Client: How does an antibody hold a largely helical site where acidic and basic side chains alternate with small hydrophobic patches? My target is a heavy metal-binding domain-containing protein from Lactobacillaceae: MFLTTGEINRTYTIKGIVNATVKKELTSDQLDQVDEFDDLYTEVKGKLIERAVAKGGEGIIAVRFEPQVVRVSVGPKYLMLHGYGTVIGFPRK

The starting Fv is: VH: QVQLVQSGAEVKKPGASVKVSCKASGYTFTSYYMNWMRQAPGQGLEWMGWIDAEDGATTYADKFQGRVTFTLDTSISTAYMELSRLRSDDTAVYYCARDKDPSSPSYSYYWGQGTLVTVSS VL: DVVMTQSPLSLPVTLGQPASISCRSSQSFDSPDGVLLIHWYLQKPGQSPQLLIYLVSMRASGVPDRFSGSGSGTDFTLKISRVEAEDVGVYYCMQGMQLPQTFGQGTKLEIK

Co-folded model of the target and the binder:
């Protein structure tokens, strides 16, 4: 299973879109937690791959990631990370 | 609190079928995949497949294809696993397990207590 | 099917000492710019399995930081920095990279 933000130069079939979202609460010492944001990318990629495997996919192309800072009502702020892409498979001859 | 409660132990003869139930509570049943695993006595875990509780779509491990059927009754938040043409090597504890995250397969996080199925002649 | 082979199968450990469990896959997993669906479960005596580590190295909620996971290619490792009495049970690695999902045969950790 591979991921790419771009296209590929091979004949393929489209198996659908996959998307995933993860979140992390932001605290006042966010600079000390920079490596924990990399963990969000790890988790969202994991979800994308699991969903692609479930669709019988062999790769995910046109992958995008969108970070967002949100607050739900008067609660804490969260960093949300959205990931999505197109699941593909290769035709059998 | 998420709970998965399975039906009780069963004793079957070779050639029979068994149907194990897994009643879910504490979450939106139709939002998650349900996995089925088994564990023969003194052996390791074996994945049998999953069912998407949203639309009933199933995936079976090839070893069980043609003998296993996963079904749902969403009105009572219950998943079922039926295994037919039982053999002595089907003696095992059978587990249901819900994936951690909604709307997709992920790693099994909440497990039922297990159901012992004994197949003996 | 991908075969996951654990070593050792039996692991007696003195309380407070480190422990290490190896898991080797029959195929090299290649996930360019992705991650590996390699997970570790603990089955304590008389209990259902519980998730310890997911995605090679991520600790599940409530899992102490004395547990760590690592690996790539064909070789994956679970480490316990200091074994406690509550760590007794059978440890399983699992791969989700190819269906069917497959587990290692298990490593029984005991206090000697």
């Amino acid at each position: 299973m591979f991921l790419t933000t771009g296209e590929i130069n091979r004949t393929y079939t489209i198996k659908g879109i996959v998307n995933a979202t993860v979140k992390k609460e932001l605290t006042s010492d966010q600079l000390d937690q920079v490596d924990e944001f990399d963990d969000l990318y790890t988790e969202v990629k994991g979800k994308l791959i699991e969903r692609a495997v479930a669709k019988g996919g062999e790769g995910i192309i046109a992958v995008r990631f969108e970070p967002q800072v949100v607050r739900v009502s008067v609660g804490p702020k969260y960093l949300m990370l959205h990931g999505y892409g197109t699941v593909i498979g290769f035709p059998r001859k | 609190q998420v709970q998965l409660v399975q039906s009780g132990a069963e004793v079957k003869k070779p050639g029979a079928s068994v149907k194990v139930s897994c009643k879910a509570s504490g979450y939106t049943f139709t939002s998650y995949y349900m996995n089925w695993m088994r564990q023969a006595p003194g052996q390791g875990l074996e994945w049998m497949g999953w069912i998407d509780a949203e639309d009933g779509a199933t995936t079976y491990a090839d070893k069980f294809q043609g003998r296993v059927t996963f079904t749902l009754d969403t009105s009572i938040s219950t998943a079922y696993m039926e295994l037919s043409r039982l053999r002595s090597d089907d003696t095992a504890v059978y587990y249901c397990a819900r994936d951690k995250d909604p709307s997709s397969p992920s790693y099994s996080y909440y497990w039922g207590q297990g159901t012992l199925v004994t197949v003996s002649s | 099917d991908v075969v996951m082979t654990q070593s050792p199968l039996s692991l007696p450990v003195t309380l407070g000492q480190p422990a290490s469990i190896s898991c080797r896959s029959s195929q090299s997993f290649d996930s360019p710019d992705g991650v590996l669906l390699i997970h570790w479960y603990l089955q304590k005596p008389g209990q259902s399995p519980q998730l310890l580590i997911y995605l090679v190295s991520m600790r599940a909620s409530g899992v102490p930081d004395r547990f760590s996971g690592s690996g790539s290619g064909t070789d994956f490792t679970l480490k316990i920095s200091r074994v406690e009495a509550e760590d007794v049970g059978v440890y399983y690695c699992m791969q989700g990279m190819q269906l069917p999902q497959t587990f290692g045969q298990g490593t029984k950790l005991e206090i000697k």

Consultant: It has to match both charge and shape. Every structure and outcome here is computed rather than measured, with each mutation's effect inferred from a predicted interface. HC and LC mark the binder's heavy and light chains, each numbered sequentially.

Client: If LC leucine 37 to phenylalanine, leucine 55 to lysine and methionine 97 to tryptophan were made, would the variant lose grip?

Consultant: Yes, its predicted grip loosens greatly. LC Leu37 originally rests on target Ile49 and Glu50, LC Leu55 on target Thr42 and Gly46, and LC Met97 grazes target Val53. Added bulk or charge may spoil this fit, but the variant has no reliable placement, and no single mutation can be blamed.

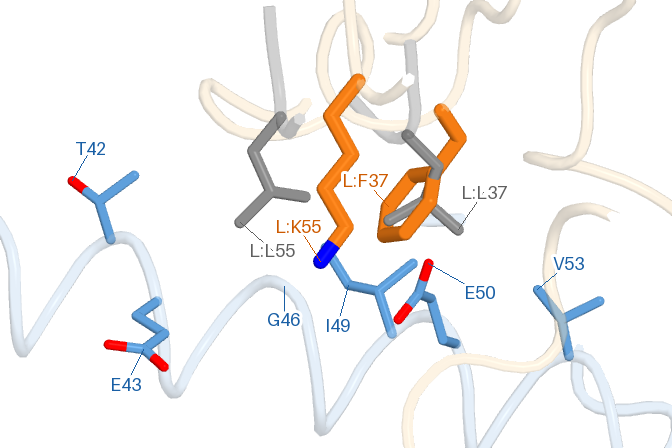
LC leucine 37 to phenylalanine and leucine 55 to lysine, old side chains gray and new orange, with target Thr42, Gly46, Ile49 and Glu50 in blue. The close-ups each come from a single predicted structure, whose polar contacts are dashed; the text follows the consensus of the predictions, so the two can differ.

Client: True or false: HC serine 106 to lysine with LC leucine 55 to isoleucine would favor binding.

Consultant: False; it strongly disfavors predicted binding. HC Ser106 only brushes target Glu50, so lysine might find an acidic partner, yet no dependable complex emerges. Isoleucine branches nearer the backbone and may fit poorly against target Thr42 and Gly46, though either mutation could be responsible.

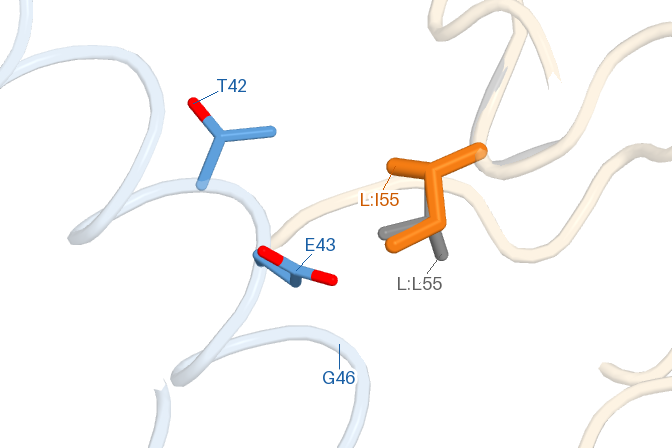
LC leucine 55 to isoleucine beside target Thr42, Glu43 and Gly46.

Client: Could HC serine 103 to glycine and serine 106 to arginine give a tighter hold?

Consultant: No, the modelled hold is looser. HC Ser103 has no stable contact to lose, and the variant's position is uncertain. Glycine may make CDR-H3 too flexible, or arginine may be too large beside target Glu50.

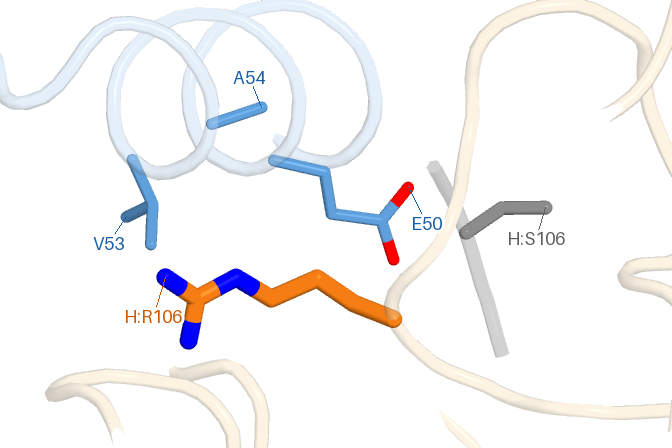
HC serine 106 to arginine, overlaid on the earlier pose near target Glu50, Val53 and Ala54.

Client: Tell me whether HC serine 104 to tryptophan with LC proline 32 to valine affects binding.

Consultant: It seems to: predicted binding weakens. HC Ser104 hydrogen-bonds to target Arg51, while LC Pro32 lies against target Phe2 and pairs with the backbone of target Leu3. Replacing a small hydroxyl with a bulky ring may be costly, but the new contacts cannot be trusted.

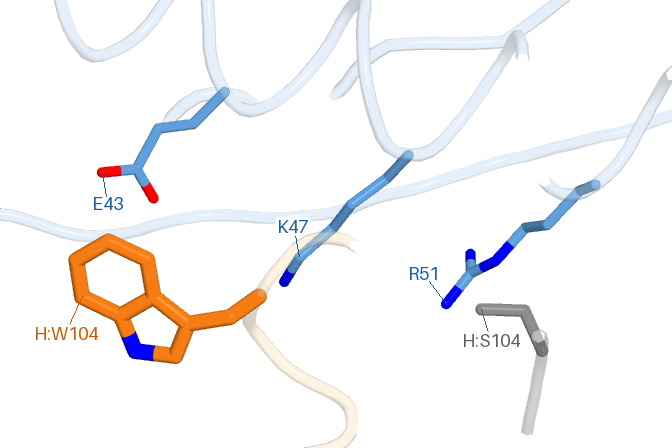
HC serine 104 to tryptophan, overlaid on the earlier pose near target Glu43, Lys47 and Arg51.

Client: Which direction does affinity move with HC proline 105 to arginine, HC serine 106 to lysine and LC leucine 99 to valine?

Consultant: Sharply downward, in the prediction. HC Pro105 and LC Leu99 cover target Ala54 and Val53, respectively. A charged replacement and a shorter one could uncover that nonpolar patch, although no clear arrangement confirms this.

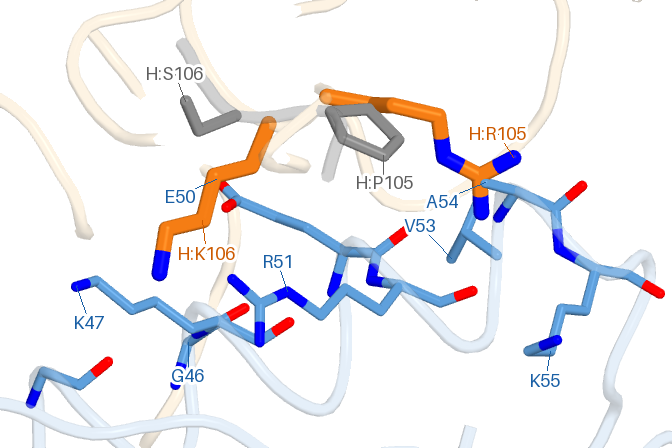
HC proline 105 to arginine and serine 106 to lysine, overlaid on the earlier pose near target Glu50, Arg51 and Ala54.

Client: Classify HC serine 103 to aspartate with tyrosine 107 to lysine: enhancing, neutral or detrimental?

Consultant: Enhancing for predicted affinity, so this becomes the running best. HC Lys107 keeps tyrosine's packing against target Glu50 and adds a salt bridge, while HC Asp103 gains a backbone hydrogen bond with target Lys47. Complementary charge plausibly helps, though the mutations are not separated. The loop also shifts: HC Ser104 leaves target Arg51, HC Pro105 moves from target Ala54 to Glu43 and Lys47, and HC Asp99 approaches the similarly charged target Glu50.

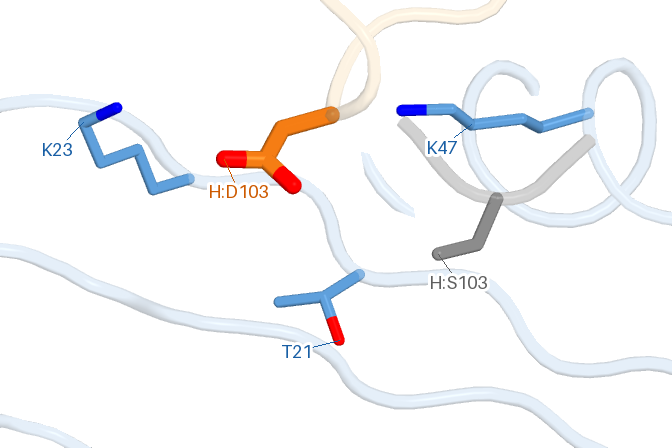
HC serine 103 to aspartate near target Thr21, Lys23 and Lys47, with the old binder overlaid on the new pose.

Client: If HC tryptophan 50 to phenylalanine were added, would it lose grip?

Consultant: No, its expected grip stays about the same. The smaller ring loses touch with target Ala54, while HC Asp99 moves away from target Glu50, perhaps compensating. The running best keeps tryptophan.

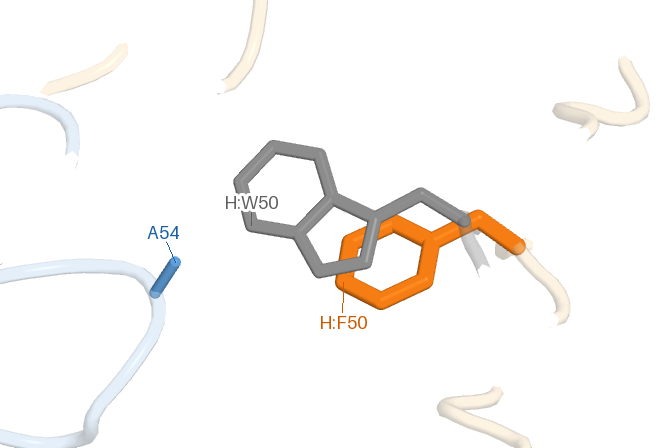
HC tryptophan 50 to phenylalanine near target Ala54.

Client: True or false: relative to the running best, HC lysine 107 to arginine would favor binding.

Consultant: False; it is predicted to disfavor binding. Both residues lie against target Glu50 and form a salt bridge with it, so the contacts don't explain the difference. Positive charge alone appears insufficient.

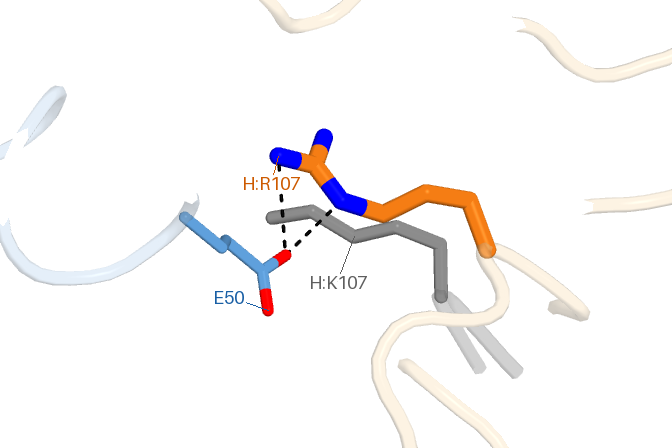
HC lysine 107 to arginine beside target Glu50.

Client: Could LC leucine 37 to tyrosine and methionine 58 to proline tighten the hold?

Consultant: No, the computed hold is far looser. In the running best, LC Leu37 nestles against target Gly46, Ile49 and Glu50, and LC Met58 against target Asp39 and Glu43. Tyrosine may crowd the helix and proline may distort CDR-L2, but the variant settles into no convincing position.

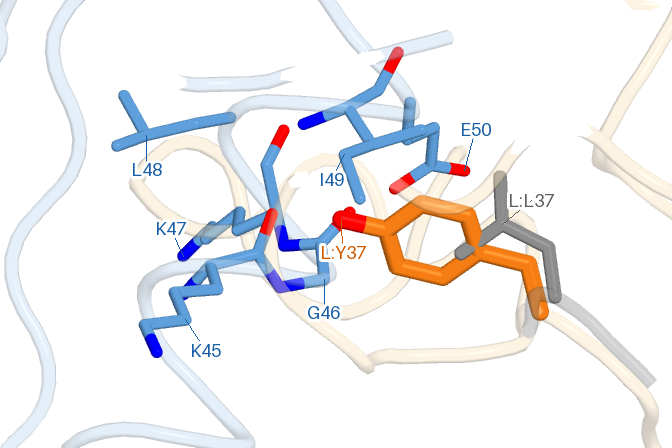
LC leucine 37 to tyrosine, overlaid on the earlier pose near target Gly46, Ile49 and Glu50.

Client: Tell me whether LC aspartate 33 to leucine affects binding.

Consultant: It seems to: modelled binding weakens. Aspartate skims target Leu3 and Lys45. Leucine makes fuller contact with that Leu3, but the backbone hydrogen bond between LC Asp30 and target Met1 disappears. Losing this bond and a negative charge near the target's lysine may outweigh the packing.

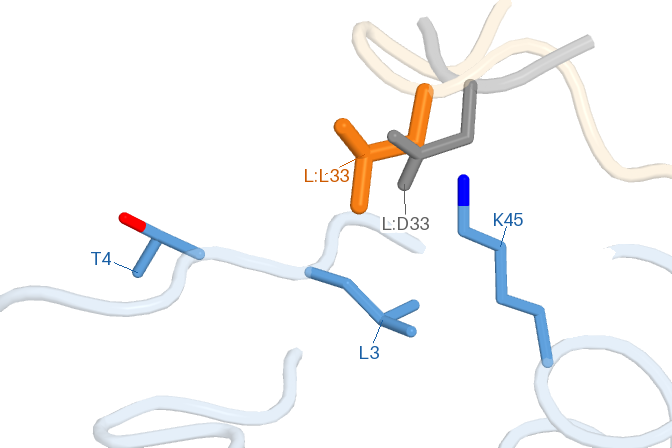
LC aspartate 33 to leucine near target Leu3, Thr4 and Lys45.

Client: Which way does affinity move with HC tryptophan 50 to threonine, HC lysine 107 to asparagine and LC glycine 96 to methionine?

Consultant: Downward, as predicted. HC Thr50 gives up target Ala54, and HC Asn107 trades the salt bridge with target Glu50 for a faint touch on target Lys47. LC Met96 reaches that Glu50, where glycine only grazes target Val53, but HC Pro105 loses its packing. The missing bridge is a plausible cause among several.

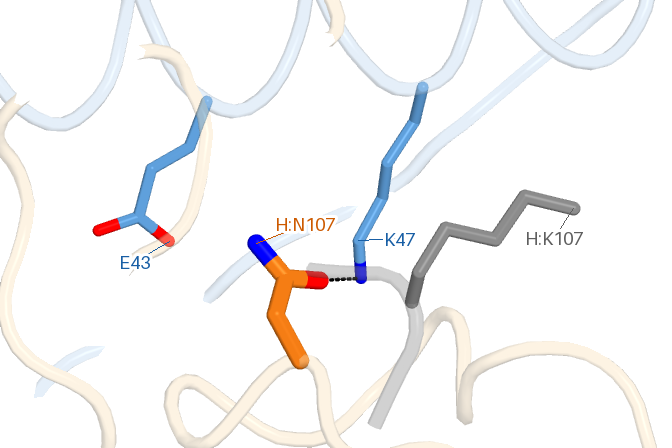
HC lysine 107 to asparagine near target Glu43 and Lys47, with the old binder overlaid on the new pose.

Client: How would you classify HC serine 104 to glycine with LC proline 32 to glycine?

Consultant: Neutral for computed affinity, so the running best stands. HC position 104 makes only marginal contact either way. LC Gly32 lets go of target Phe2, and LC Asp30 loses its bond to target Met1. In apparent exchange, LC Ser31 pairs with the backbone of target Leu3, and LC Asp33 forms a salt bridge with target Lys45.

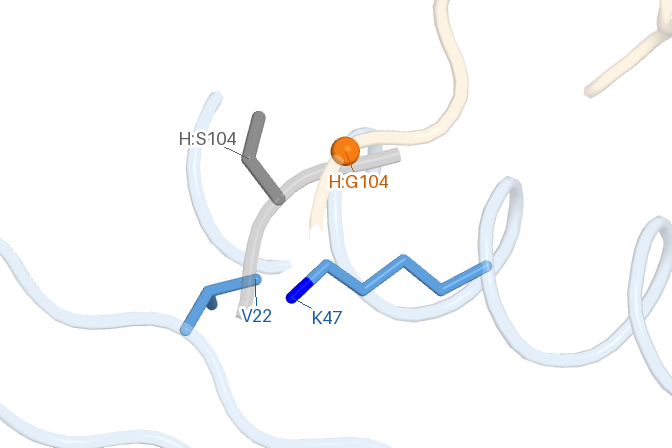
HC serine 104 to glycine near target Val22 and Lys47.

Client: Would a variant with HC serine 108 to asparagine, LC proline 32 to glycine and LC methionine 58 to leucine lose grip?

Consultant: No, its predicted grip tightens, and all three mutations carry forward. LC Leu58 retains target Asp39 and Glu43 and adds Thr42, suggesting a snugger fit. LC Gly32 again releases target Phe2, and HC position 108 has no steady contact before or after. Elsewhere, HC Asp101 forms a salt bridge with target Lys47 and HC Ser104 regains target Arg51, while HC Pro105 and LC Asp30 lose contacts. The credit belongs to the combination.

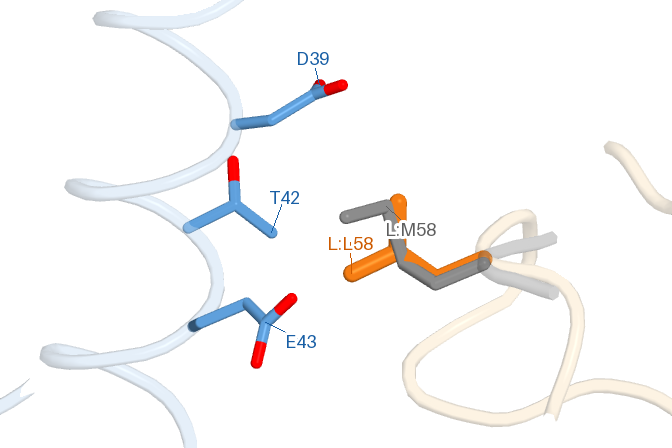
LC methionine 58 to leucine beside target Asp39, Thr42 and Glu43.

Client: True or false: HC aspartate 103 to serine, HC lysine 107 to tyrosine and LC leucine 58 to methionine would favor binding.

Consultant: False; these reversions disfavor modelled binding. HC Tyr107 still touches target Glu50 but cannot form the salt bridge. HC position 103 loses its backbone hydrogen bond, by now with target Arg51, and HC Pro102 and Ser104 lose their bonds to that arginine too. LC Met58 keeps leucine's partners, which points tentatively to the HC mutations.

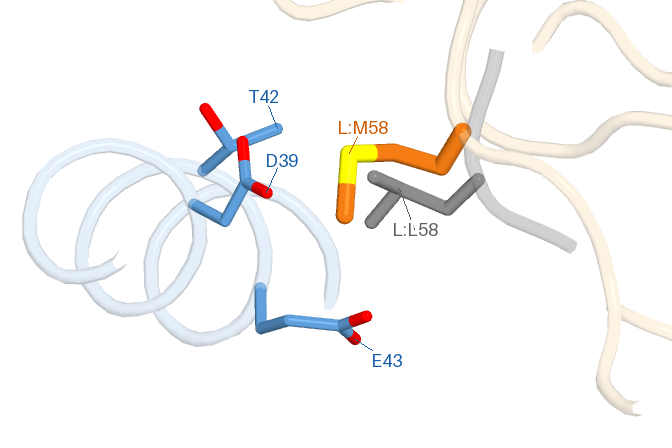
LC leucine 58 to methionine beside target Asp39, Thr42 and Glu43.

Client: Could LC leucine 37 to tyrosine alone give a tighter hold?

Consultant: No, the expected hold is much looser, and no credible complex remains. Leucine sits over target Gly46, beside Ile49 and Glu50. Glycine's missing side chain probably leaves a shallow hollow that accepts leucine but not a longer, rigid ring with a polar tip.

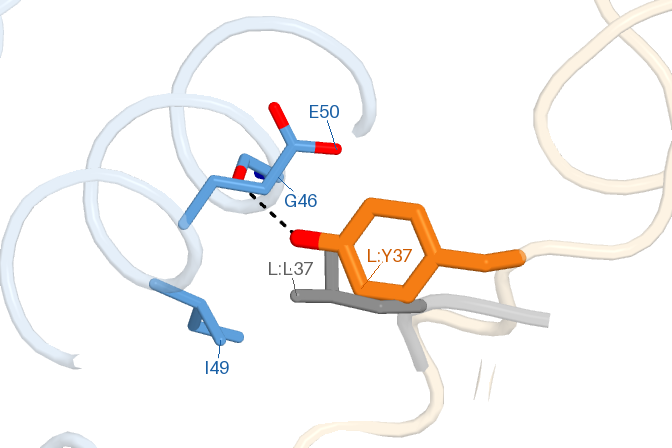
LC leucine 37 to tyrosine beside target Gly46, Ile49 and Glu50.

Client: Tell me whether HC tyrosine 33 to arginine affects binding.

Consultant: It seems to: computed binding weakens. Tyrosine leans on target Ala54, whereas arginine finds no lasting partner, perhaps because a methyl group offers its charge nothing. HC Trp50 also leaves that alanine, and CDR-H3 reshuffles its contacts around target Lys47.

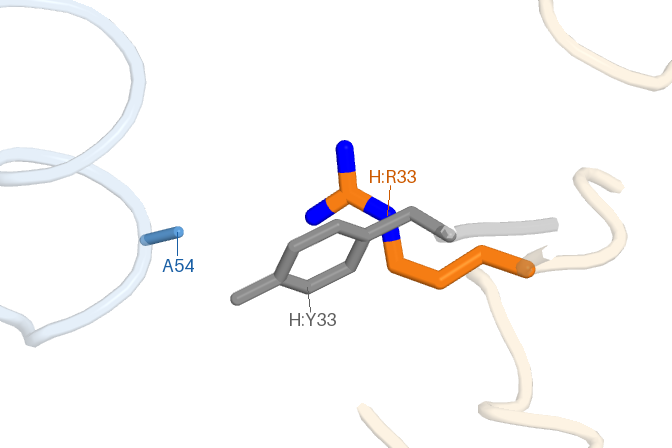
HC tyrosine 33 to arginine near target Ala54.

Client: Which direction does affinity move with HC aspartate 52 to asparagine?

Consultant: Upward, by prediction, and the mutation is kept. Neither residue steadily touches the target, so removing the charge presumably acts indirectly. LC Met97 gains target Ile49, while HC Tyr33 leaves target Ala54 and HC Asp101 loses its salt bridge to target Lys47. These shifts don't clearly explain the gain.

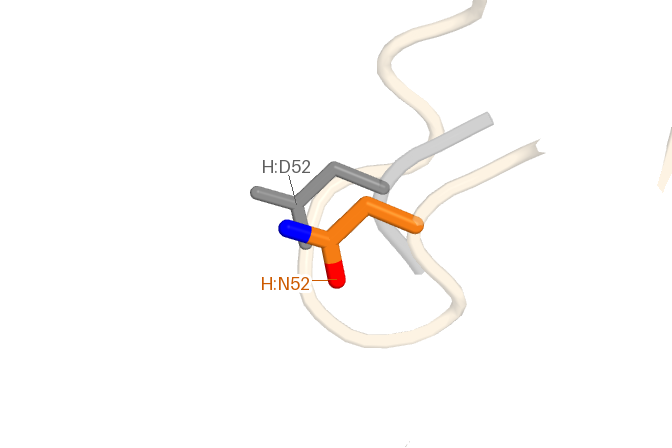
HC aspartate 52 to asparagine, with no target residue close enough to draw.

Client: Which design comes out best overall?

Consultant: The one carrying HC Asn52, Asp103, Lys107 and Asn108 with LC Gly32 and Leu58. It is predicted to bind far better than the start, with moderate confidence in its interface: VH: QVQLVQSGAEVKKPGASVKVSCKASGYTFTSYYMNWMRQAPGQGLEWMGWINAEDGATTYADKFQGRVTFTLDTSISTAYMELSRLRSDDTAVYYCARDKDPDSPSKNYYWGQGTLVTVSS VL: DVVMTQSPLSLPVTLGQPASISCRSSQSFDSGDGVLLIHWYLQKPGQSPQLLIYLVSLRASGVPDRFSGSGSGTDFTLKISRVEAEDVGVYYCMQGMQLPQTFGQGTKLEIK

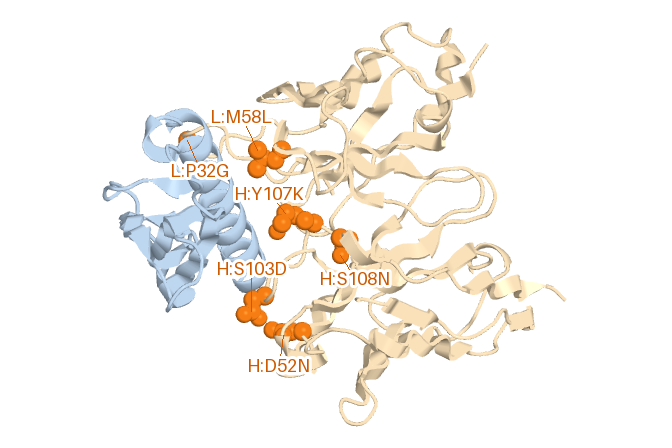
The final complex, target pale blue and binder pale orange, with side chains that differ from the start as orange spheres.

Client: So what does this target want from a binder?

Consultant: The predictions favor aliphatic packing along target Thr42, Gly46 and Ile49, supplied by LC Val35 and leucines 37, 55 and 58, with the clearest evidence for Leu37. They favor lysine at HC 107 against target Glu50, and a CDR-H3 whose residues 102 to 104 hydrogen-bond to target Arg51. They also prefer aspartate at LC 33 near target Lys45, and neutral asparagine at HC 52.

They argue against an aromatic ring at LC 37, leucine at LC 33, and arginine at HC 33 or 107. Long basic residues at HC 106 and replacements at LC 55 also fare poorly, though these appear only alongside other mutations.